# Reshaping a nanobody against an ArsR family regulator

The target is an ArsR family transcriptional regulator from a Nitrososphaeria archaeon, possibly just one domain of it. Its site combines hydrophobic helix surfaces with neighboring loops and polar side chains.

Target sequence: MKSLMSLSRGRRKILETLAKFGEANISKIIRHTSLNYKVVNVYLKEMESLGLVKERKFGRVRMFRLYDSETLMRMLYNST

Starting nanobody: EVQLVESGGGLVQAGGSLRLSCVASGIISSNNILAWYRQPPGNERDWVATIWGSWIKYADSVKGRFTVSRDNAKNTLYLQMNSLEPEDTATYYCWDLDADIWGQGTLVTVSS

Here is the predicted structure of the unmutated complex.
Amino acid sequence: MKSLMSLSRGRRKILETLAKFGEANISKIIRHTSLNYKVVNVYLKEMESLGLVKERKFGRVRMFRLYDSETLMRMLYNST
Amino acid sequence: EVQLVESGGGLVQAGGSLRLSCVASGIISSNNILAWYRQPPGNERDWVATIWGSWIKYADSVKGRFTVSRDNAKNTLYLQMNSLEPEDTATYYCWDLDADIWGQGTLVTVSS
Repeated sequence: MKSLMSLSRGRRKILETLAKFGEANISKIIRHTSLNYKVVNVYLKEMESLGLVKERKFGRVRMFRLYDSETLMRMLYNST
Repeated sequence: EVQLVESGGGLVQAGGSLRLSCVASGIISSNNILAWYRQPPGNERDWVATIWGSWIKYADSVKGRFTVSRDNAKNTLYLQMNSLEPEDTATYYCWDLDADIWGQGTLVTVSS
């Protein structure tokens, strides 16, 4: 059933948040998506393993960004 | 509900080419995020490539040698593998992110 559905709302919110801010830590993503930590972490791992998102660490701070923000922004906003 | 079936694996000599297919039992749209993964013998699954609509990304280890394409009319995802190396030996799987389902895999063996 899920193969015919659009990208899930939670995953879409994370991608849109990263598109909006360029780069964000998990706390910022939680605030702007209203998803809990477990969900955000699972979705970020999925998207990183797919090459959609990449993580960068500064010490203990985990920062996330879109791998190709211009192309992925077009996919996000042109998929209606 | 969606089932994914990979095919096209086999034995091929280094430098050869092979095309894998992943057929979905349900309708695939351009909004589906689909991926190829591979699992070398005795190792964990490694990401190979992702396709979302016209956006495609490859792992560095396969760039320039592998090409992903999609035929929506046939609900089929393809992986064209060229310039194969023994290190490409693995069971290849396709994966649908939103359904969180995997195919059963197709074995590719690249001999030197």

All structures and binding effects here are computed, and none is measured. Numbering is sequential along each chain, not by an antibody scheme.

Initially, binder W52 and W55 cover a hydrophobic patch around target L52 and L72, while binder Y37, W47 and T50 meet target S49 to G51. Each mutant is made from the best design so far, the incumbent, and compared with it. Swaps always name binder residues.

## The three binding loops

Problem: How does I27T look for binding?

Solution: Unremarkable, with predicted binding about unchanged. Neither side chain makes steady target contact at this CDR1 position, so the starting design stays.

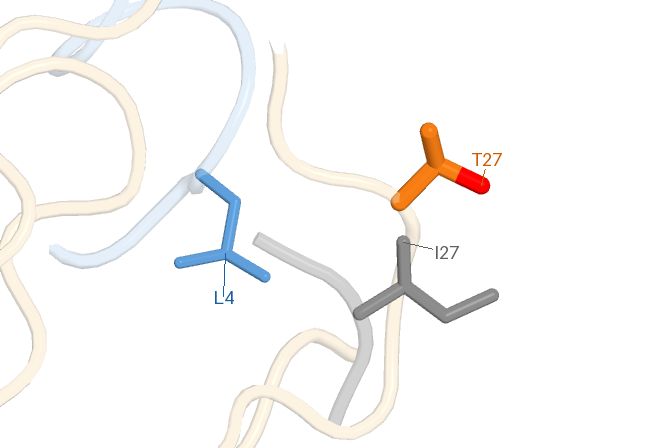
I27T near target L4, with the old side chain gray, the new one orange and target residues blue. Each close-up shows one of several predicted models, with close polar atoms joined by dashes; the text goes by what most predictions agree on, which may be fewer bonds.

Problem: What does S54L do to the strength of the complex?

Solution: Nothing notable in the prediction. This CDR2 residue only grazes target M75 as either serine or leucine. Binder D98 gains contact with target S8, but the swap is not kept.

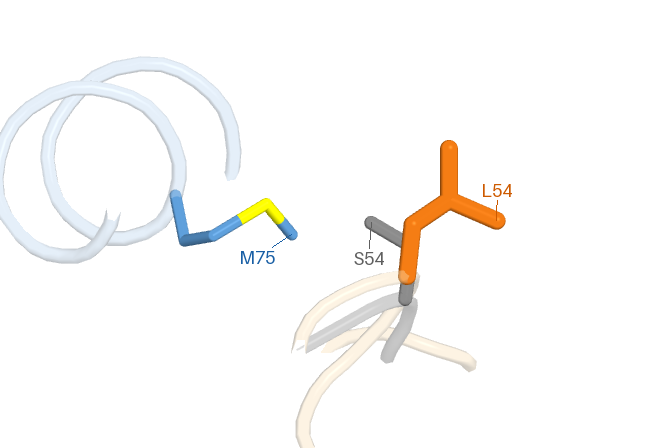
S54L with target M75.

Problem: Briefly: L97N and binding?

Solution: The swap is predicted to impair it and is dropped. L97, in CDR3, rests against target R11, whereas the asparagine mutant cannot be placed reliably. The position may need a nonpolar side chain.

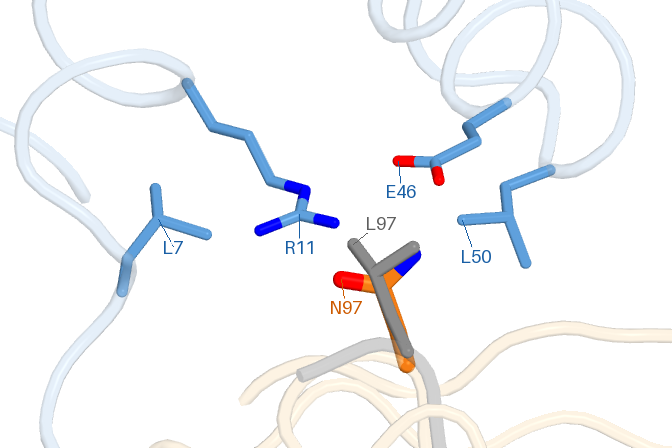
L97N laid onto the earlier pose, with target L7, R11, E46 and L50.

Problem: What's N31T likely to do to binding?

Solution: Likely diminish it, by the prediction, so asparagine stays. N31, in CDR1, touches target S79. With threonine no dependable pose emerges, and the contacts do not say why.

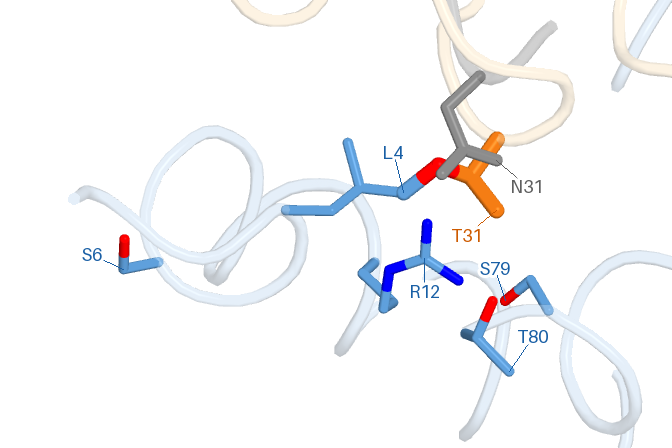
N31T with target L4, S6, R12, S79 and T80.

Problem: Which direction does binding move with W55F+L97V+D98N?

Solution: Sharply upward in the prediction, giving a new incumbent. In CDR2, F55 keeps tryptophan's contacts with target L52, T71 and L72 and adds Y67 and D68. V97 lies against target L50 instead of R11. Where D98 only brushed target L7 and S8, neutral N98 settles along M5, S6 and L7. This mutant cannot divide the credit among its swaps.

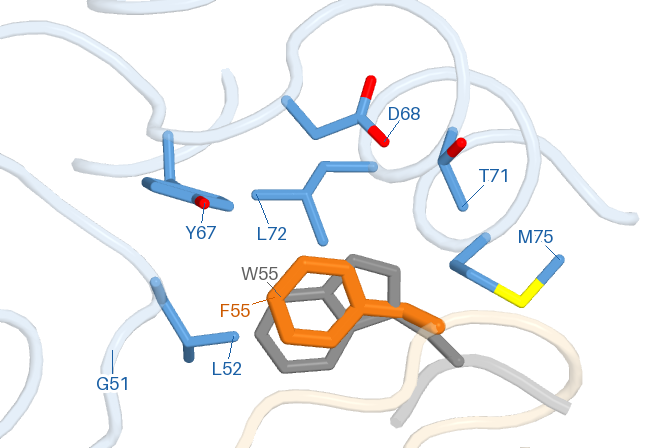
W55F with target residues including L52, Y67, D68, T71 and L72.

## Around the target's N-terminal loop

Problem: How does I28N look for binding?

Solution: Promising: predicted binding improves, and the swap is carried forward. I28, in CDR1, has no lasting contact. N28 leans on target L4 and forms a backbone-to-backbone hydrogen bond with target S3, although binder W52 loses target L52. Since the bond uses the main chain, asparagine may help by favoring a suitable loop shape.

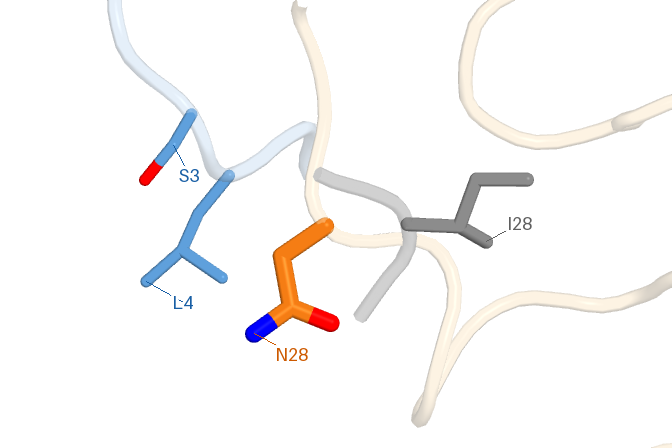
I28N with target S3 and L4.

Problem: What does S54L do to the strength of this updated complex?

Solution: Nothing notable is predicted, and serine stays. Both residues merely skim target T71, R74 and M75, so leucine apparently finds little to bury itself against.

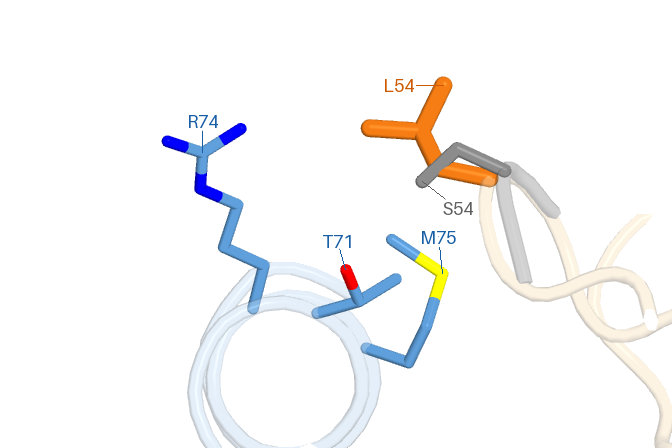
S54L with target T71, R74 and M75.

Problem: Briefly: N98L and binding?

Solution: The swap greatly impairs predicted binding and is discarded. N98 lines target M5 to L7 and hydrogen-bonds to the M5 backbone, which leucine's side chain cannot do. The pose shifts, L98 meets target R12, and binder N28 and I33 lose their hold on the same loop. The amide seems to anchor this stretch.

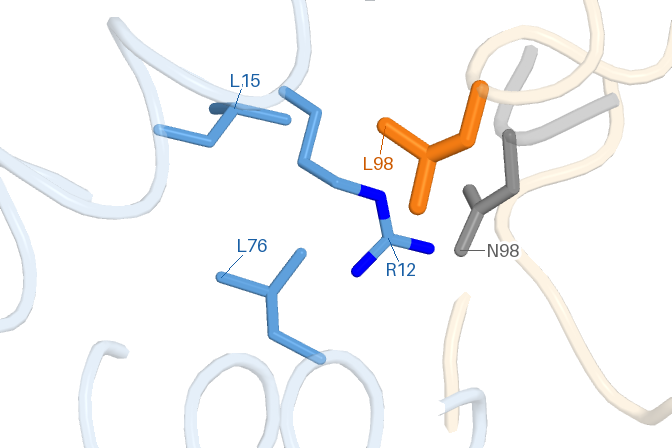
N98L with target R12, L15 and L76, the old binder laid onto the new pose.

Problem: What's A99Y likely to do to binding?

Solution: Likely diminish it, as modelled, so alanine remains. A99, in CDR3, fits against target M5. Tyrosine only brushes target L4, and binder N28 loses target S3 and L4, suggesting that the ring is too bulky here.

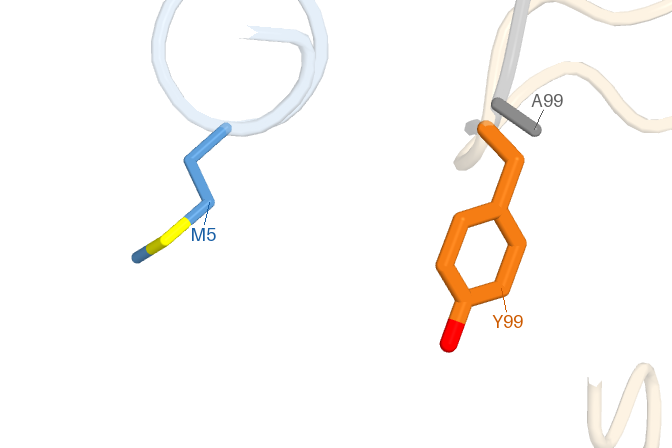
A99Y with target M5.

Problem: Which direction does binding move with I27A+N32L+S54D?

Solution: Steeply downward in the prediction, and the incumbent stands. Beforehand, I27 rests on target M5, N32 grazes it, and S54 skims target T71, R74 and M75. The mutant has no trustworthy pose, and no single swap can be blamed.

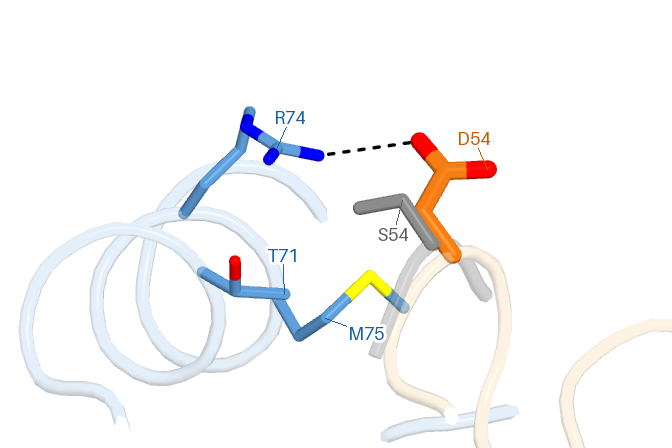
S54D with target T71, R74 and M75.

## The hydrophobic surface and its borders

Problem: How does W52G look for binding?

Solution: Very poor; predicted binding deteriorates greatly, and tryptophan stays. Its rings, in CDR2, span target L15, L72, M75 and L76. Glycine has no side chain to cover them, which probably explains why no reliable pose is found.

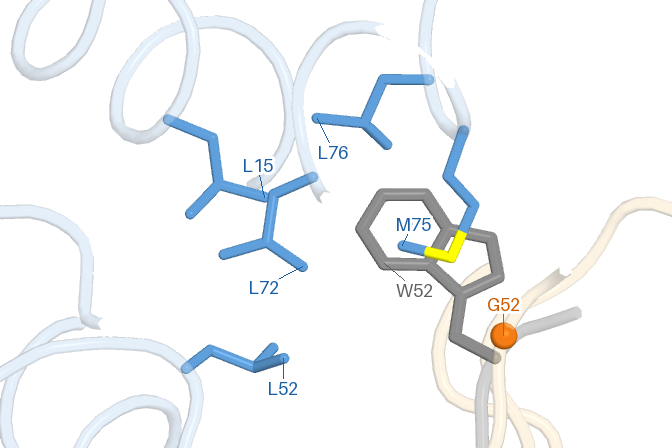
W52G with target L15, L52, L72, M75 and L76.

Problem: What does V97T do to the strength of the complex?

Solution: Weakens it greatly in the prediction, so valine stays. Threonine still touches target L50, but binder N28 loses its bond to target S3, and N98 its packing with target M5 and L7. The side chains are similar in shape, so polarity is the likely problem.

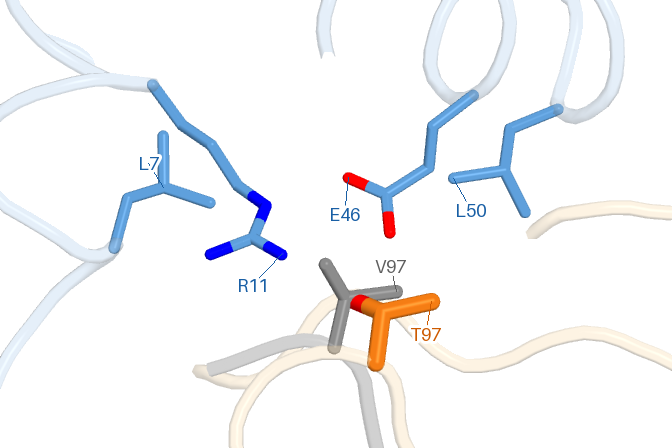
V97T with target L7, R11, E46 and L50.

Problem: Briefly: I27F and binding?

Solution: No real effect is predicted, and isoleucine remains. Either hydrophobic side chain sits against target M5. Binder V97 picks up target R11 without evident benefit.

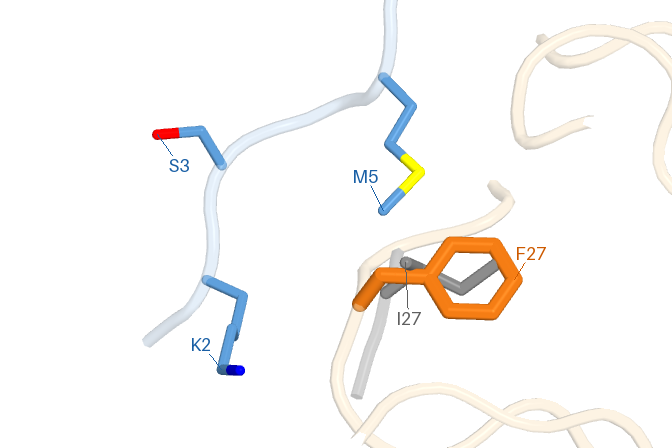
I27F with target K2, S3 and M5.

Problem: What's W52I likely to do to binding?

Solution: Likely diminish it severely, by the prediction, so it is dropped. Isoleucine keeps target M75 and L76 but misses L15 and L72. Binder N31 and N98 gain bonds to target S3, while N28 lets go of the loop. Hydrophobicity seems insufficient without tryptophan's breadth.

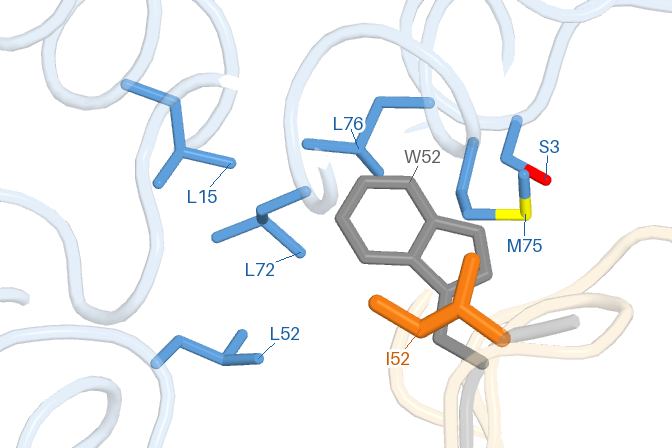
W52I with target residues including L15, L72, M75 and L76.

Problem: Which direction does binding move with F55W?

Solution: Downward in the prediction, so phenylalanine stays. Tryptophan retains target L52, T71 and L72 and hydrogen-bonds to target D68. However, the pose shifts: despite new bonds to target S3 and S6, binder N28 loses its contacts and W52 leaves target L15. This lone reversal suggests that the smaller ring contributed to the earlier triple mutant's gain.

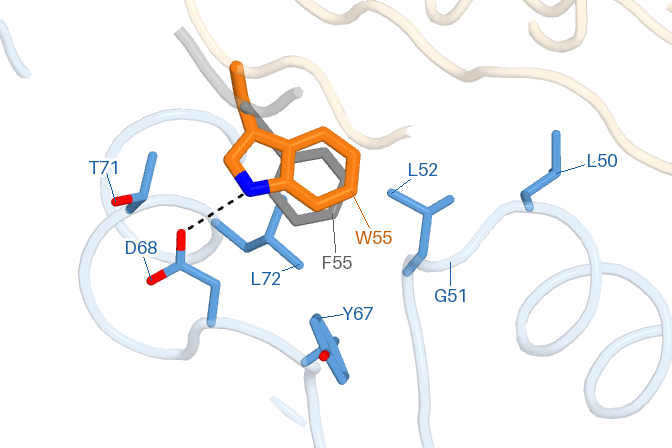
F55W with target residues including L52, D68, T71 and L72.

Problem: How does V97D look for binding?

Solution: Very poor; predicted binding deteriorates greatly, and valine remains. D97 hydrogen-bonds to target S8 and makes a backbone bond with target R11, but abandons L50. Binder N28 and I33 also lose the N-terminal loop. As with asparagine and threonine, a polar side chain appears unsuitable here.

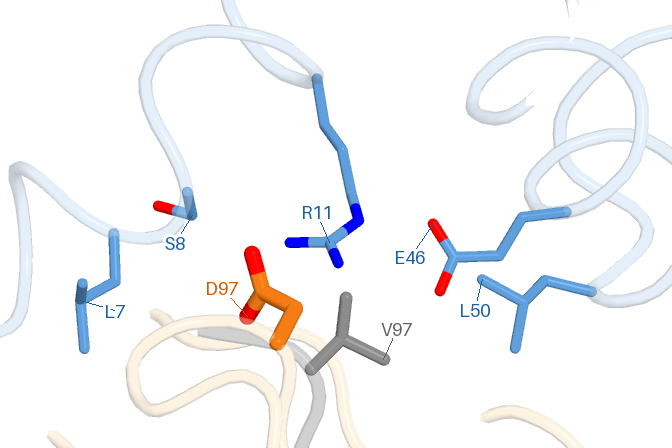
V97D with target L7, S8, R11, E46 and L50.

## Beside target R11 and M75

Problem: What does D100E do to the strength of the complex?

Solution: Strengthens it in the prediction, making this the incumbent. D100, in CDR3, hardly reaches target R11. Glutamate, one carbon longer, lies against it and forms a salt bridge, probably the source of the gain. Binder V97 also meets R11, while W95 gives up target E46 and L50.

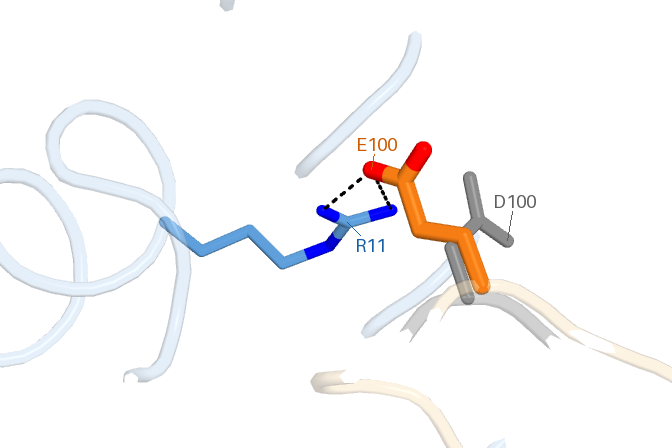
D100E with target R11.

Problem: Briefly: G53I and binding?

Solution: The swap improves predicted binding and is kept. Glycine, in CDR2, only grazes target M75, whereas isoleucine nestles against M75, N78 and S79, apparently filling vacant space. Binder N31 gains target S79 and F55 gains M75, though I33 loses target L52 and F55 loses D68.

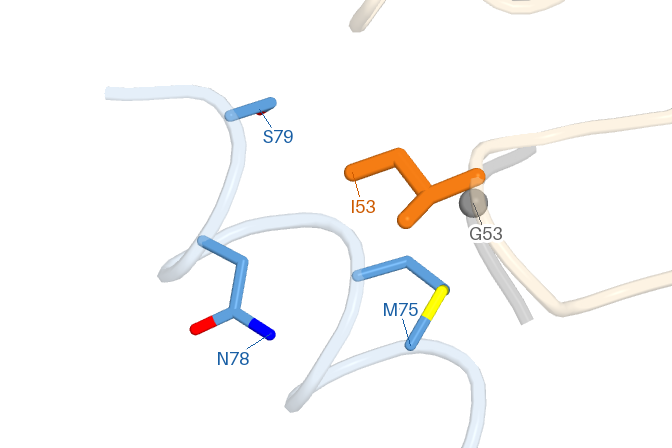
G53I with target M75, N78 and S79.

## What this target wants

The best design carries I28N+G53I+W55F+L97V+D98N+D100E. It has a confidently modelled interface and is predicted to bind far better than the start.

Final nanobody: EVQLVESGGGLVQAGGSLRLSCVASGINSSNNILAWYRQPPGNERDWVATIWISFIKYADSVKGRFTVSRDNAKNTLYLQMNSLEPEDTATYYCWDVNAEIWGQGTLVTVSS

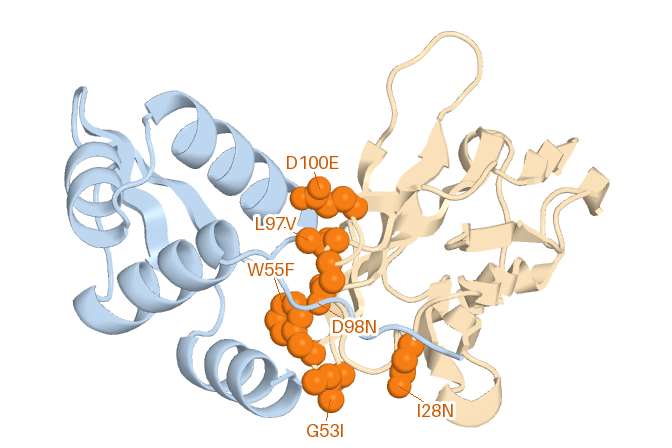
The final complex, target pale blue and binder pale orange, with side chains that differ from the start as orange spheres.

On the hydrophobic helices, the predictions favor a broad tryptophan at binder position 52, isoleucine at 53 and phenylalanine at 55. Binder Y37, W47 and T50 hold target S49 to G51 in both starting and final designs, though no swap tests them.

Along the target's N-terminal loop, they favor asparagines at binder positions 28 and 98, with a small residue at 99. Binder 97 is best nonpolar beside target L50, and 100 suits a glutamate that reaches target R11. Binder 27 tolerates phenylalanine and 54 leucine, without gain.

The predictions argue against shrinking binder 52, enlarging 55 or 99, polar residues at 97, leucine at 98 and threonine at 31. New hydrogen bonds are no guarantee: several mutants gain them yet fare worse while losing binder N28's hold on the target's loop.